# Tuning a nanobody against a Devosia toxin

The target, a toxin from Devosia (possibly a single domain of it): MPPPRISPAAQQDIDEIYLYGVLTYGPKQADSYTNSLRGAVLLIAEHPFMGRERDEVRPPIRLWHHEAHHLFYDLIDGTVVVQRVLHHSADWTELF

The starting binder, a nanobody of 112 residues: EVQLVESGGGLVQAGGSLRLSCVASGIDIGSHGMAWYRQPPGNERDWVATIFRLGTYYADSVKGRFTVSRDNAKNTLYLQMNSLEPEDTATYYCWDPWFSIWGQGTLVTVSS

Structure prediction before any mutation:
Amino acid sequence: MPPPRISPAAQQDIDEIYLYGVLTYGPKQADSYTNSLRGAVLLIAEHPFMGRERDEVRPPIRLWHHEAHHLFYDLIDGTVVVQRVLHHSADWTELF
Amino acid sequence: EVQLVESGGGLVQAGGSLRLSCVASGIDIGSHGMAWYRQPPGNERDWVATIFRLGTYYADSVKGRFTVSRDNAKNTLYLQMNSLEPEDTATYYCWDPWFSIWGQGTLVTVSS
Repeated sequence: MPPPRISPAAQQDIDEIYLYGVLTYGPKQADSYTNSLRGAVLLIAEHPFMGRERDEVRPPIRLWHHEAHHLFYDLIDGTVVVQRVLHHSADWTELF
Repeated sequence: EVQLVESGGGLVQAGGSLRLSCVASGIDIGSHGMAWYRQPPGNERDWVATIFRLGTYYADSVKGRFTVSRDNAKNTLYLQMNSLEPEDTATYYCWDPWFSIWGQGTLVTVSS
């Protein structure tokens, strides 16, 4: 199974989450949360269909809930690609 | 498979400068944030600085004296340390928060 990929937009989302964590909770907690996000990405890559498919957007995207965030991903040529990582309260449908 | 190797530590007089390097293999350090930590003798690791694609951030104790940079072509993270003080004595580590990987550390000793 190909390793998962992180889109440029998702990487910026992850960097911003880390910065918020460092400034709000301190670097130890920010490091721990970032590691847990990577764990969630690896889990998605191992089980690509476990996230809920959402067809509010075209093409449809899959959503996995991880603590305070949703990971939005699709499957492109057999590879999981994480497209966004957004706070779970975010209005995401206009971003795709 | 993934490794971070720090170098450049040593003994330096107070007020002096030193440049640390962290060479990465098995990962692309330019694709995500990286950090420097330090562990003074007998103490816990303290955060020093973090570098993202879009910016750098520093602990208050090192602002204006330390500068983080990276050379993506060499897959290397740097810490330039100026105006060193004895309180800066520590083993310095680079840290990859995404892969949860520490280097083995490089010792910096600042003498008065």

The site is almost entirely helical. One stretch of the target supplies Gln11, Gln12, Ile14, Asp15, Glu16, Tyr18, Leu19, Val22 and Leu23. Another runs from Pro27 through Asp31, Thr34, Asn35, Leu37 and Arg38 to Val41, and a loop adds Ile6. The starting nanobody meets the first stretch mainly with CDR2 and the second with CDR3 and part of its framework. Numbering is sequential along each chain and follows no antibody scheme.

Each step edits the best design so far, the incumbent, and is compared with it. All structures and outcomes here come from models, and none has been checked by experiment.

## Step 1: H32F + F52S

This pair is predicted to strengthen binding and becomes the incumbent. In CDR1, His32 only grazes the target's Gln11 and Asp15, whereas Phe32 rests against Ile6, Gln11 and Ile14, a largely nonpolar spot that suits a phenyl ring. In CDR2, Phe52 covers the target's Asp15, Tyr18 and Leu19, and the smaller Ser52 keeps only Asp15.

The binder's Arg53 also gains a hydrogen bond to target Gln11. The loops may be settling more snugly, but the credit cannot be divided between the edits.

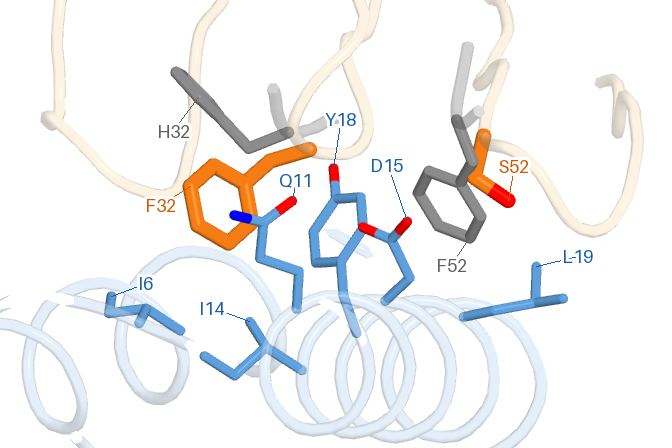
H32F + F52S near target Ile6, Gln11, Ile14, Asp15, Tyr18 and Leu19, with old side chains gray, new ones orange and target residues blue. Each close-up shows one of several predicted models, with close polar atoms joined by dashes; the text follows the consensus of the predictions, so the two can differ.

## Step 2: R53K

The swap is predicted to be harmless, with no real gain, so Arg53 stays. This CDR2 arginine hydrogen-bonds to the target's Gln11, while lysine makes a backbone hydrogen bond to Asp15 instead. Both are long and positively charged, which may make them equally at home beside an acidic residue.

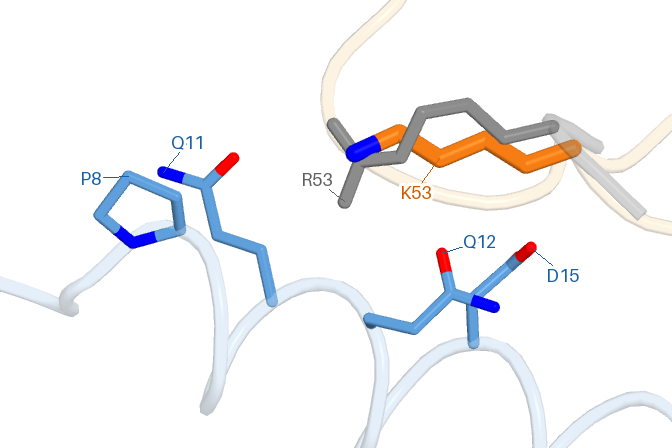
R53K beside target Pro8, Gln11, Gln12 and Asp15.

## Step 3: L54H + F99D

Together these are expected to hurt badly, and the variant has no reliable placement on the target. In the incumbent, Leu54 of CDR2 lies against the target's Glu16 and Leu19, and Phe99 of CDR3 against Arg38. Both edits replace a nonpolar surface with a polar one, so either could be responsible.

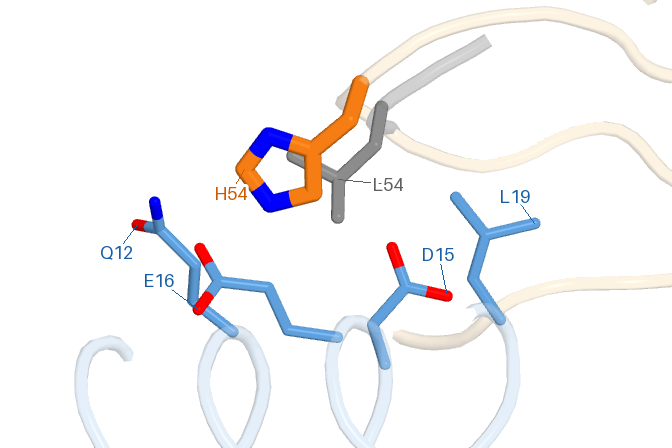
L54H near target Gln12, Asp15, Glu16 and Leu19.

## Step 4: F32W + P97L

The variant scores far below the incumbent, and its position on the target is uncertain. Phe32 normally sits against the target's Ile6, Gln11 and Ile14, and Pro97 of CDR3 against Tyr18 and Thr34. Both replacements are bulkier, and leucine also lacks proline's restraint on the backbone. Crowding or a reshaped loop could each be to blame.

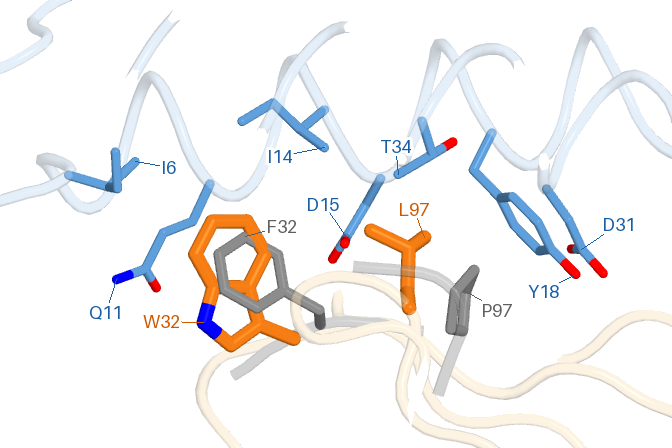
F32W + P97L among target Ile6, Gln11, Ile14, Tyr18 and Thr34.

## Step 5: W98I

This single edit is predicted to weaken binding sharply. Trp98 in CDR3 reaches the target's Ile6, Ile14, Thr34, Leu37, Arg38 and Val41, and makes a backbone hydrogen bond to Asn35. With isoleucine, no convincing complex forms in the model. Being hydrophobic is evidently not enough: it probably takes a broad ring to span this patch.

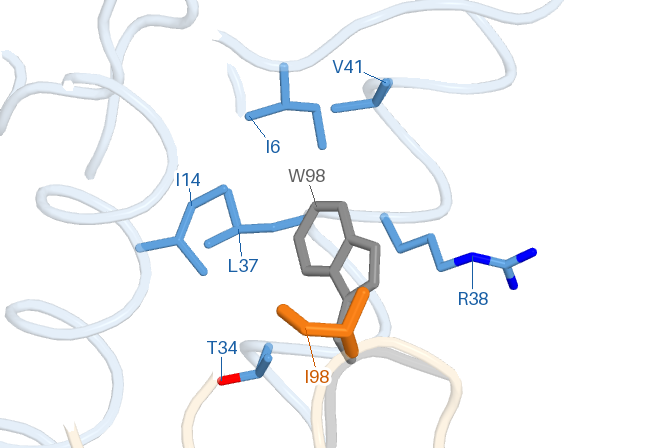
W98I, overlaid on the incumbent's pose, with target Ile6, Ile14, Thr34, Leu37, Arg38 and Val41.

## Step 6: L54V + S100K

These edits are expected to help, and both carry forward. Val54 keeps leucine's contacts with the target's Glu16 and Leu19 and adds Gln12 and Asp15. Its neighbor Arg53 now lies against target Gln12 and Asp15, with a backbone hydrogen bond to the latter. A shorter side chain may let CDR2 move closer to the helix.

In CDR3, Lys100 still touches the target's Asn35 but loses serine's hydrogen bond, and framework Tyr37 slips off target Pro27. The new contacts cluster in CDR2, though neither edit is tried alone.

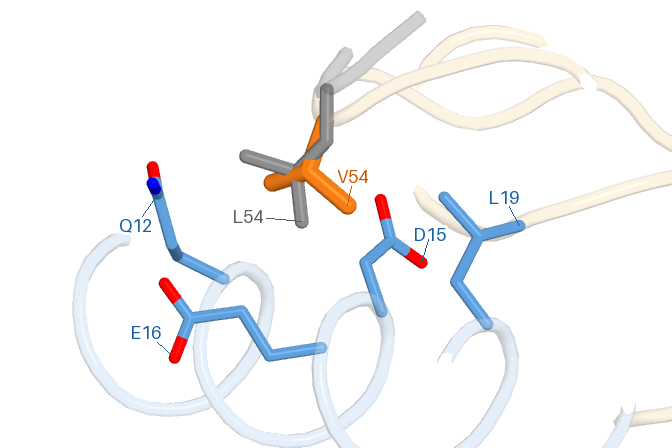
L54V against target Gln12, Asp15, Glu16 and Leu19.

## Step 7: W98D + F99Y

The combination is predicted to be very harmful and leaves the binding geometry unresolved. Asp98 substitutes a small, charged group for the ring that covers the target's Ile6, Ile14 and Leu37. Tyr99 adds a hydroxyl to the ring resting on target Arg38. Given step 5, losing tryptophan is probably enough to explain the result, which says little about tyrosine.

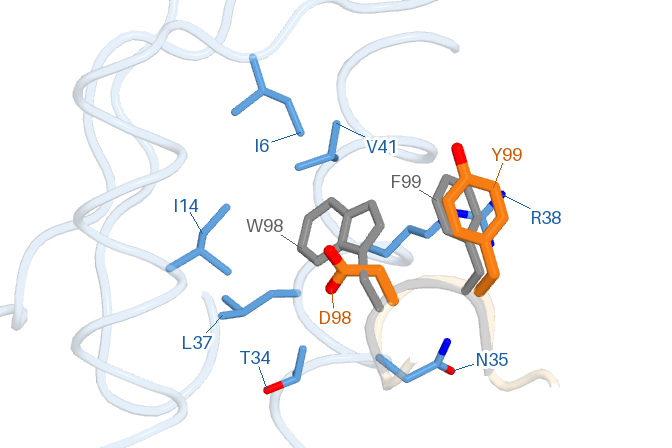
W98D + F99Y, overlaid on the incumbent's pose, near target Ile6, Ile14, Leu37, Arg38 and Val41.

## Step 8: F99N

Asparagine scores far below phenylalanine here. Phe99 lies against the target's Arg38, and Asn99 forms a hydrogen bond with it instead. That looks like a fair trade, but an aromatic face can cover an arginine's chain and attract its charge, while an exposed hydrogen bond competes with water. The ring appears to be worth much more.

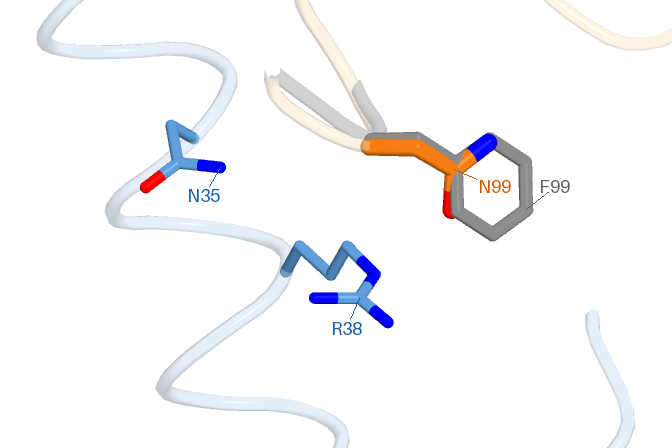
F99N beside target Asn35 and Arg38.

## Step 9: G33L + F99D

This pair is expected to hurt severely, with no dependable arrangement of the complex. Gly33 in CDR1 comes close enough for a backbone hydrogen bond to the target's Asp15, so leucine may have nowhere to go. Asp99 could in principle pair with target Arg38, but it removes the ring that step 8 suggests is important. The two effects cannot be separated.

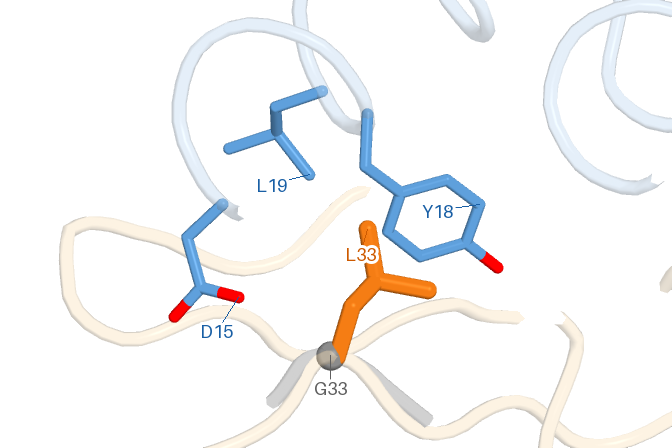
G33L, overlaid on the incumbent's pose, near target Asp15, Tyr18 and Leu19.

## Step 10: F32S + T50D

Binding is predicted to weaken greatly, and the model cannot place the variant with confidence. Serine is too small to reproduce Phe32's contacts with the target's Gln11 and Ile14. In CDR2, Thr50 touches target Tyr18, and aspartate would put a charge against that ring. Both are plausible costs.

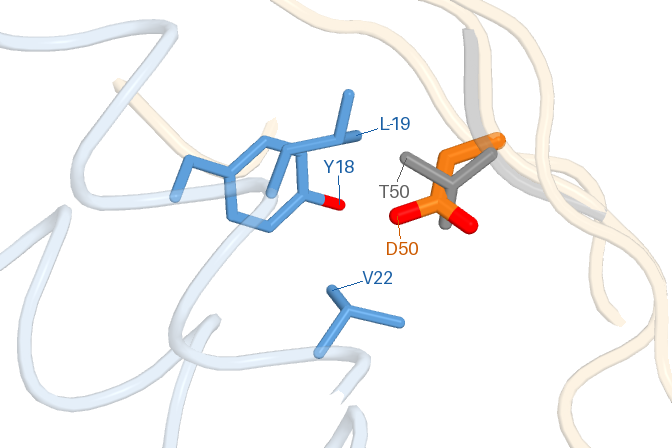
T50D, overlaid on the incumbent's pose, near target Tyr18, Leu19 and Val22.

## Step 11: P97V

Valine is predicted to be strongly harmful. Pro97 fits against the target's Tyr18, Asp31 and Thr34, while Val97 retains only Tyr18. The binder's Tyr37 switches its hydrogen bond from target Asp31 to Tyr18, and its Thr50 loses contact with Tyr18. A new salt bridge from Lys100 to target Asp31 does not compensate. Proline probably holds CDR3 in a shape that the surrounding contacts depend on, which would also fit step 4.

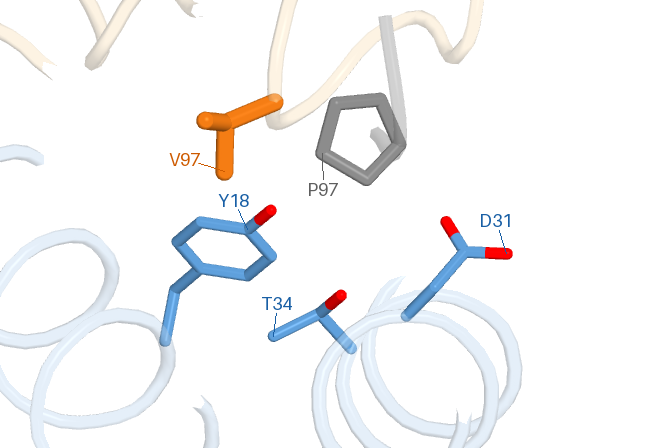
P97V among target Tyr18, Asp31 and Thr34.

## Step 12: G55D

The edit scores far below the incumbent and yields no trustworthy complex. Gly55 in CDR2 merely brushes the target's Leu19, so lost contacts do not explain this. The loop may need a backbone conformation that favors glycine, or the added charge may sit poorly near the target's acidic Asp15 and Glu16.

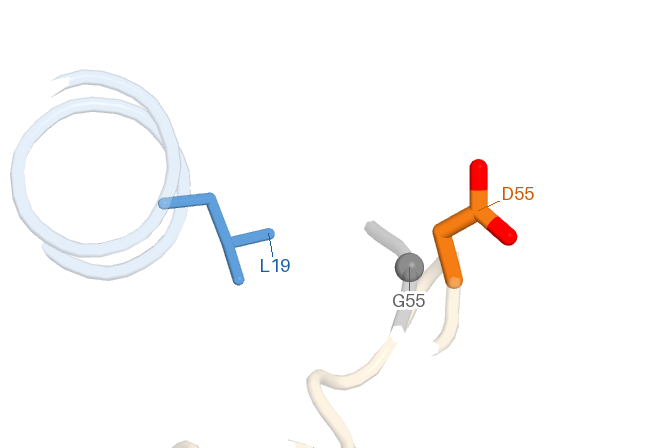
G55D next to target Leu19.

## Step 13: G33A

Adding a methyl group is expected to hurt. Ala33 keeps glycine's backbone hydrogen bond to the target's Asp15 and even gains contact with Tyr18. Elsewhere, though, Arg53 loses a salt bridge to target Asp15, Val54 loses touch with that residue, and Trp98 loses its backbone hydrogen bond to target Asn35. The methyl seems to act as a wedge, consistent with leucine having no room in step 9.

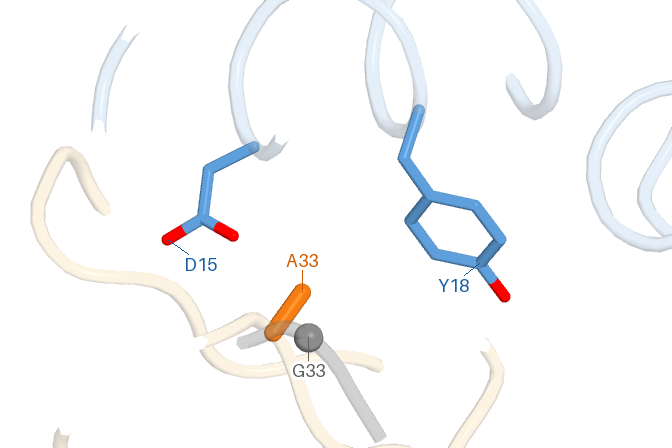
G33A beside target Asp15 and Tyr18.

## Step 14: T50L + T56Q

These CDR2 edits are predicted to weaken binding substantially. Leu50 extends threonine's contact with the target's Tyr18 to Leu19, while position 56 makes no consistent contact before or after. Binder Tyr37 gains contacts with target Tyr18 and Pro27, but Arg53 pulls away from target Gln12 and Asp15. The larger leucine may prop CDR2 off the helix, although Gln56 could also alter the loop.

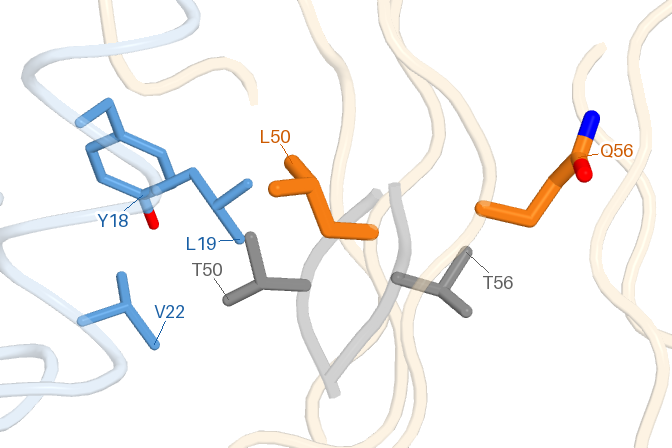
T50L + T56Q near target Tyr18, Leu19 and Val22.

## Step 15: S31Q + S52Y

The pair is expected to hurt a great deal, and no clear binding mode emerges. Ser31 in CDR1 only skims the target's Gln11 and Asp15, and Ser52 sits against Asp15. Both replacements add bulk there. The starting design accommodates phenylalanine at 52, so a ring is not ruled out in itself, but the edited loops may no longer leave space for one. Gln31 may also contribute.

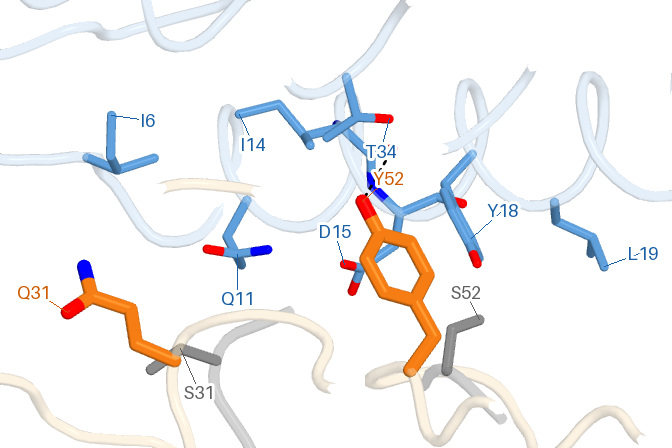
S31Q + S52Y near target Gln11, Ile14, Asp15, Tyr18 and Leu19.

## Step 16: F32I

Isoleucine is predicted to be highly harmful, leaving the nanobody without a well-defined position. Phe32 lies against the target's Gln11 and Ile14, and a shorter, branched side chain may fail to match that surface. The start gets by with histidine, while the variants carrying tryptophan or serine fare poorly, albeit with other edits. A flat ring of moderate size seems the best fit.

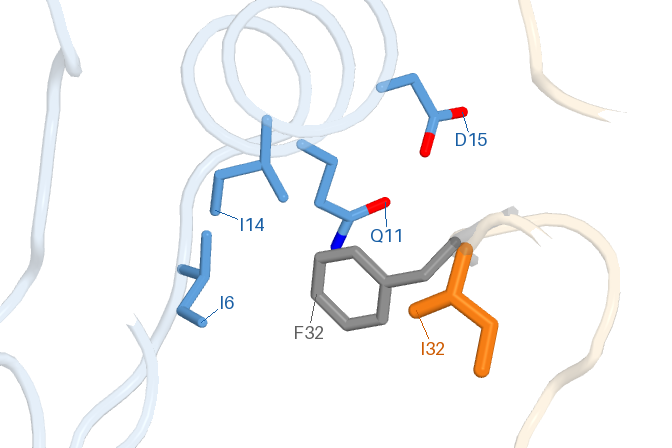
F32I, overlaid on the incumbent's pose, with target Ile6, Gln11, Ile14 and Asp15.

## Step 17: Y57L

This edit is predicted to strengthen binding greatly and becomes the incumbent. Tyr57 in CDR2 lies on the target's Leu19, Val22 and Leu23, and Leu57 touches the very same residues, so the contacts alone do not explain the gain. The patch is entirely aliphatic, and leucine may nest into it better than a rigid ring tipped with a polar hydroxyl.

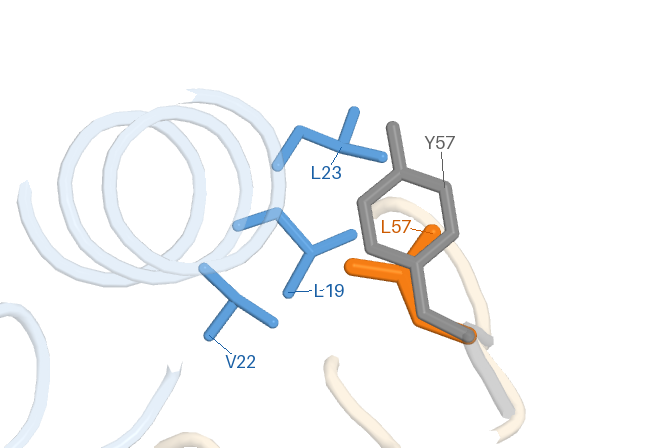
Y57L against target Leu19, Val22 and Leu23.

## The final design

The best design carries H32F + F52S + L54V + Y57L + S100K. It scores far above the start, and its interface is predicted with confidence.

Its sequence: EVQLVESGGGLVQAGGSLRLSCVASGIDIGSFGMAWYRQPPGNERDWVATISRVGTLYADSVKGRFTVSRDNAKNTLYLQMNSLEPEDTATYYCWDPWFKIWGQGTLVTVSS

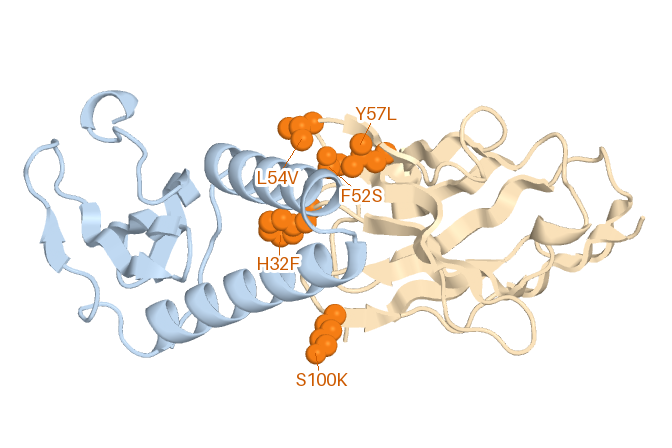
The whole final complex, with the target pale blue, the binder pale orange and side chains that differ from the start as orange spheres.

## What this target wants from a binder

The predictions favor nonpolar side chains matched closely in shape to each patch. Trp98 spans the surface formed by the target's Ile6, Ile14, Leu37 and Val41, with Phe32 sharing the Ile6 and Ile14 end. Phe99 supplies an aromatic face for target Arg38, and Pro97 fits among target Tyr18, Asp31 and Thr34. On the target's Leu19, Val22 and Leu23, leucine at 57 is much preferred to tyrosine.

Around the target's Asp15 and Tyr18, the models favor compact residues: glycine at 33 and 55 and, on evidence from paired edits only, Thr50, Ser52 and Val54. Position 53 accepts arginine or lysine. In the framework, Trp47 covers target Val22 and Pro27, and Tyr37 joins Trp95 of CDR3 in hydrogen-bonding to target Asp31, though none of these three is varied here.

The predictions argue against replacing the rings at 32, 98 and 99 with aliphatic or small polar groups, giving up Pro97, or adding side chains at the two glycines. They also warn against chasing a single new contact, since an extra hydrogen bond or touch can cost more in overall fit than it brings.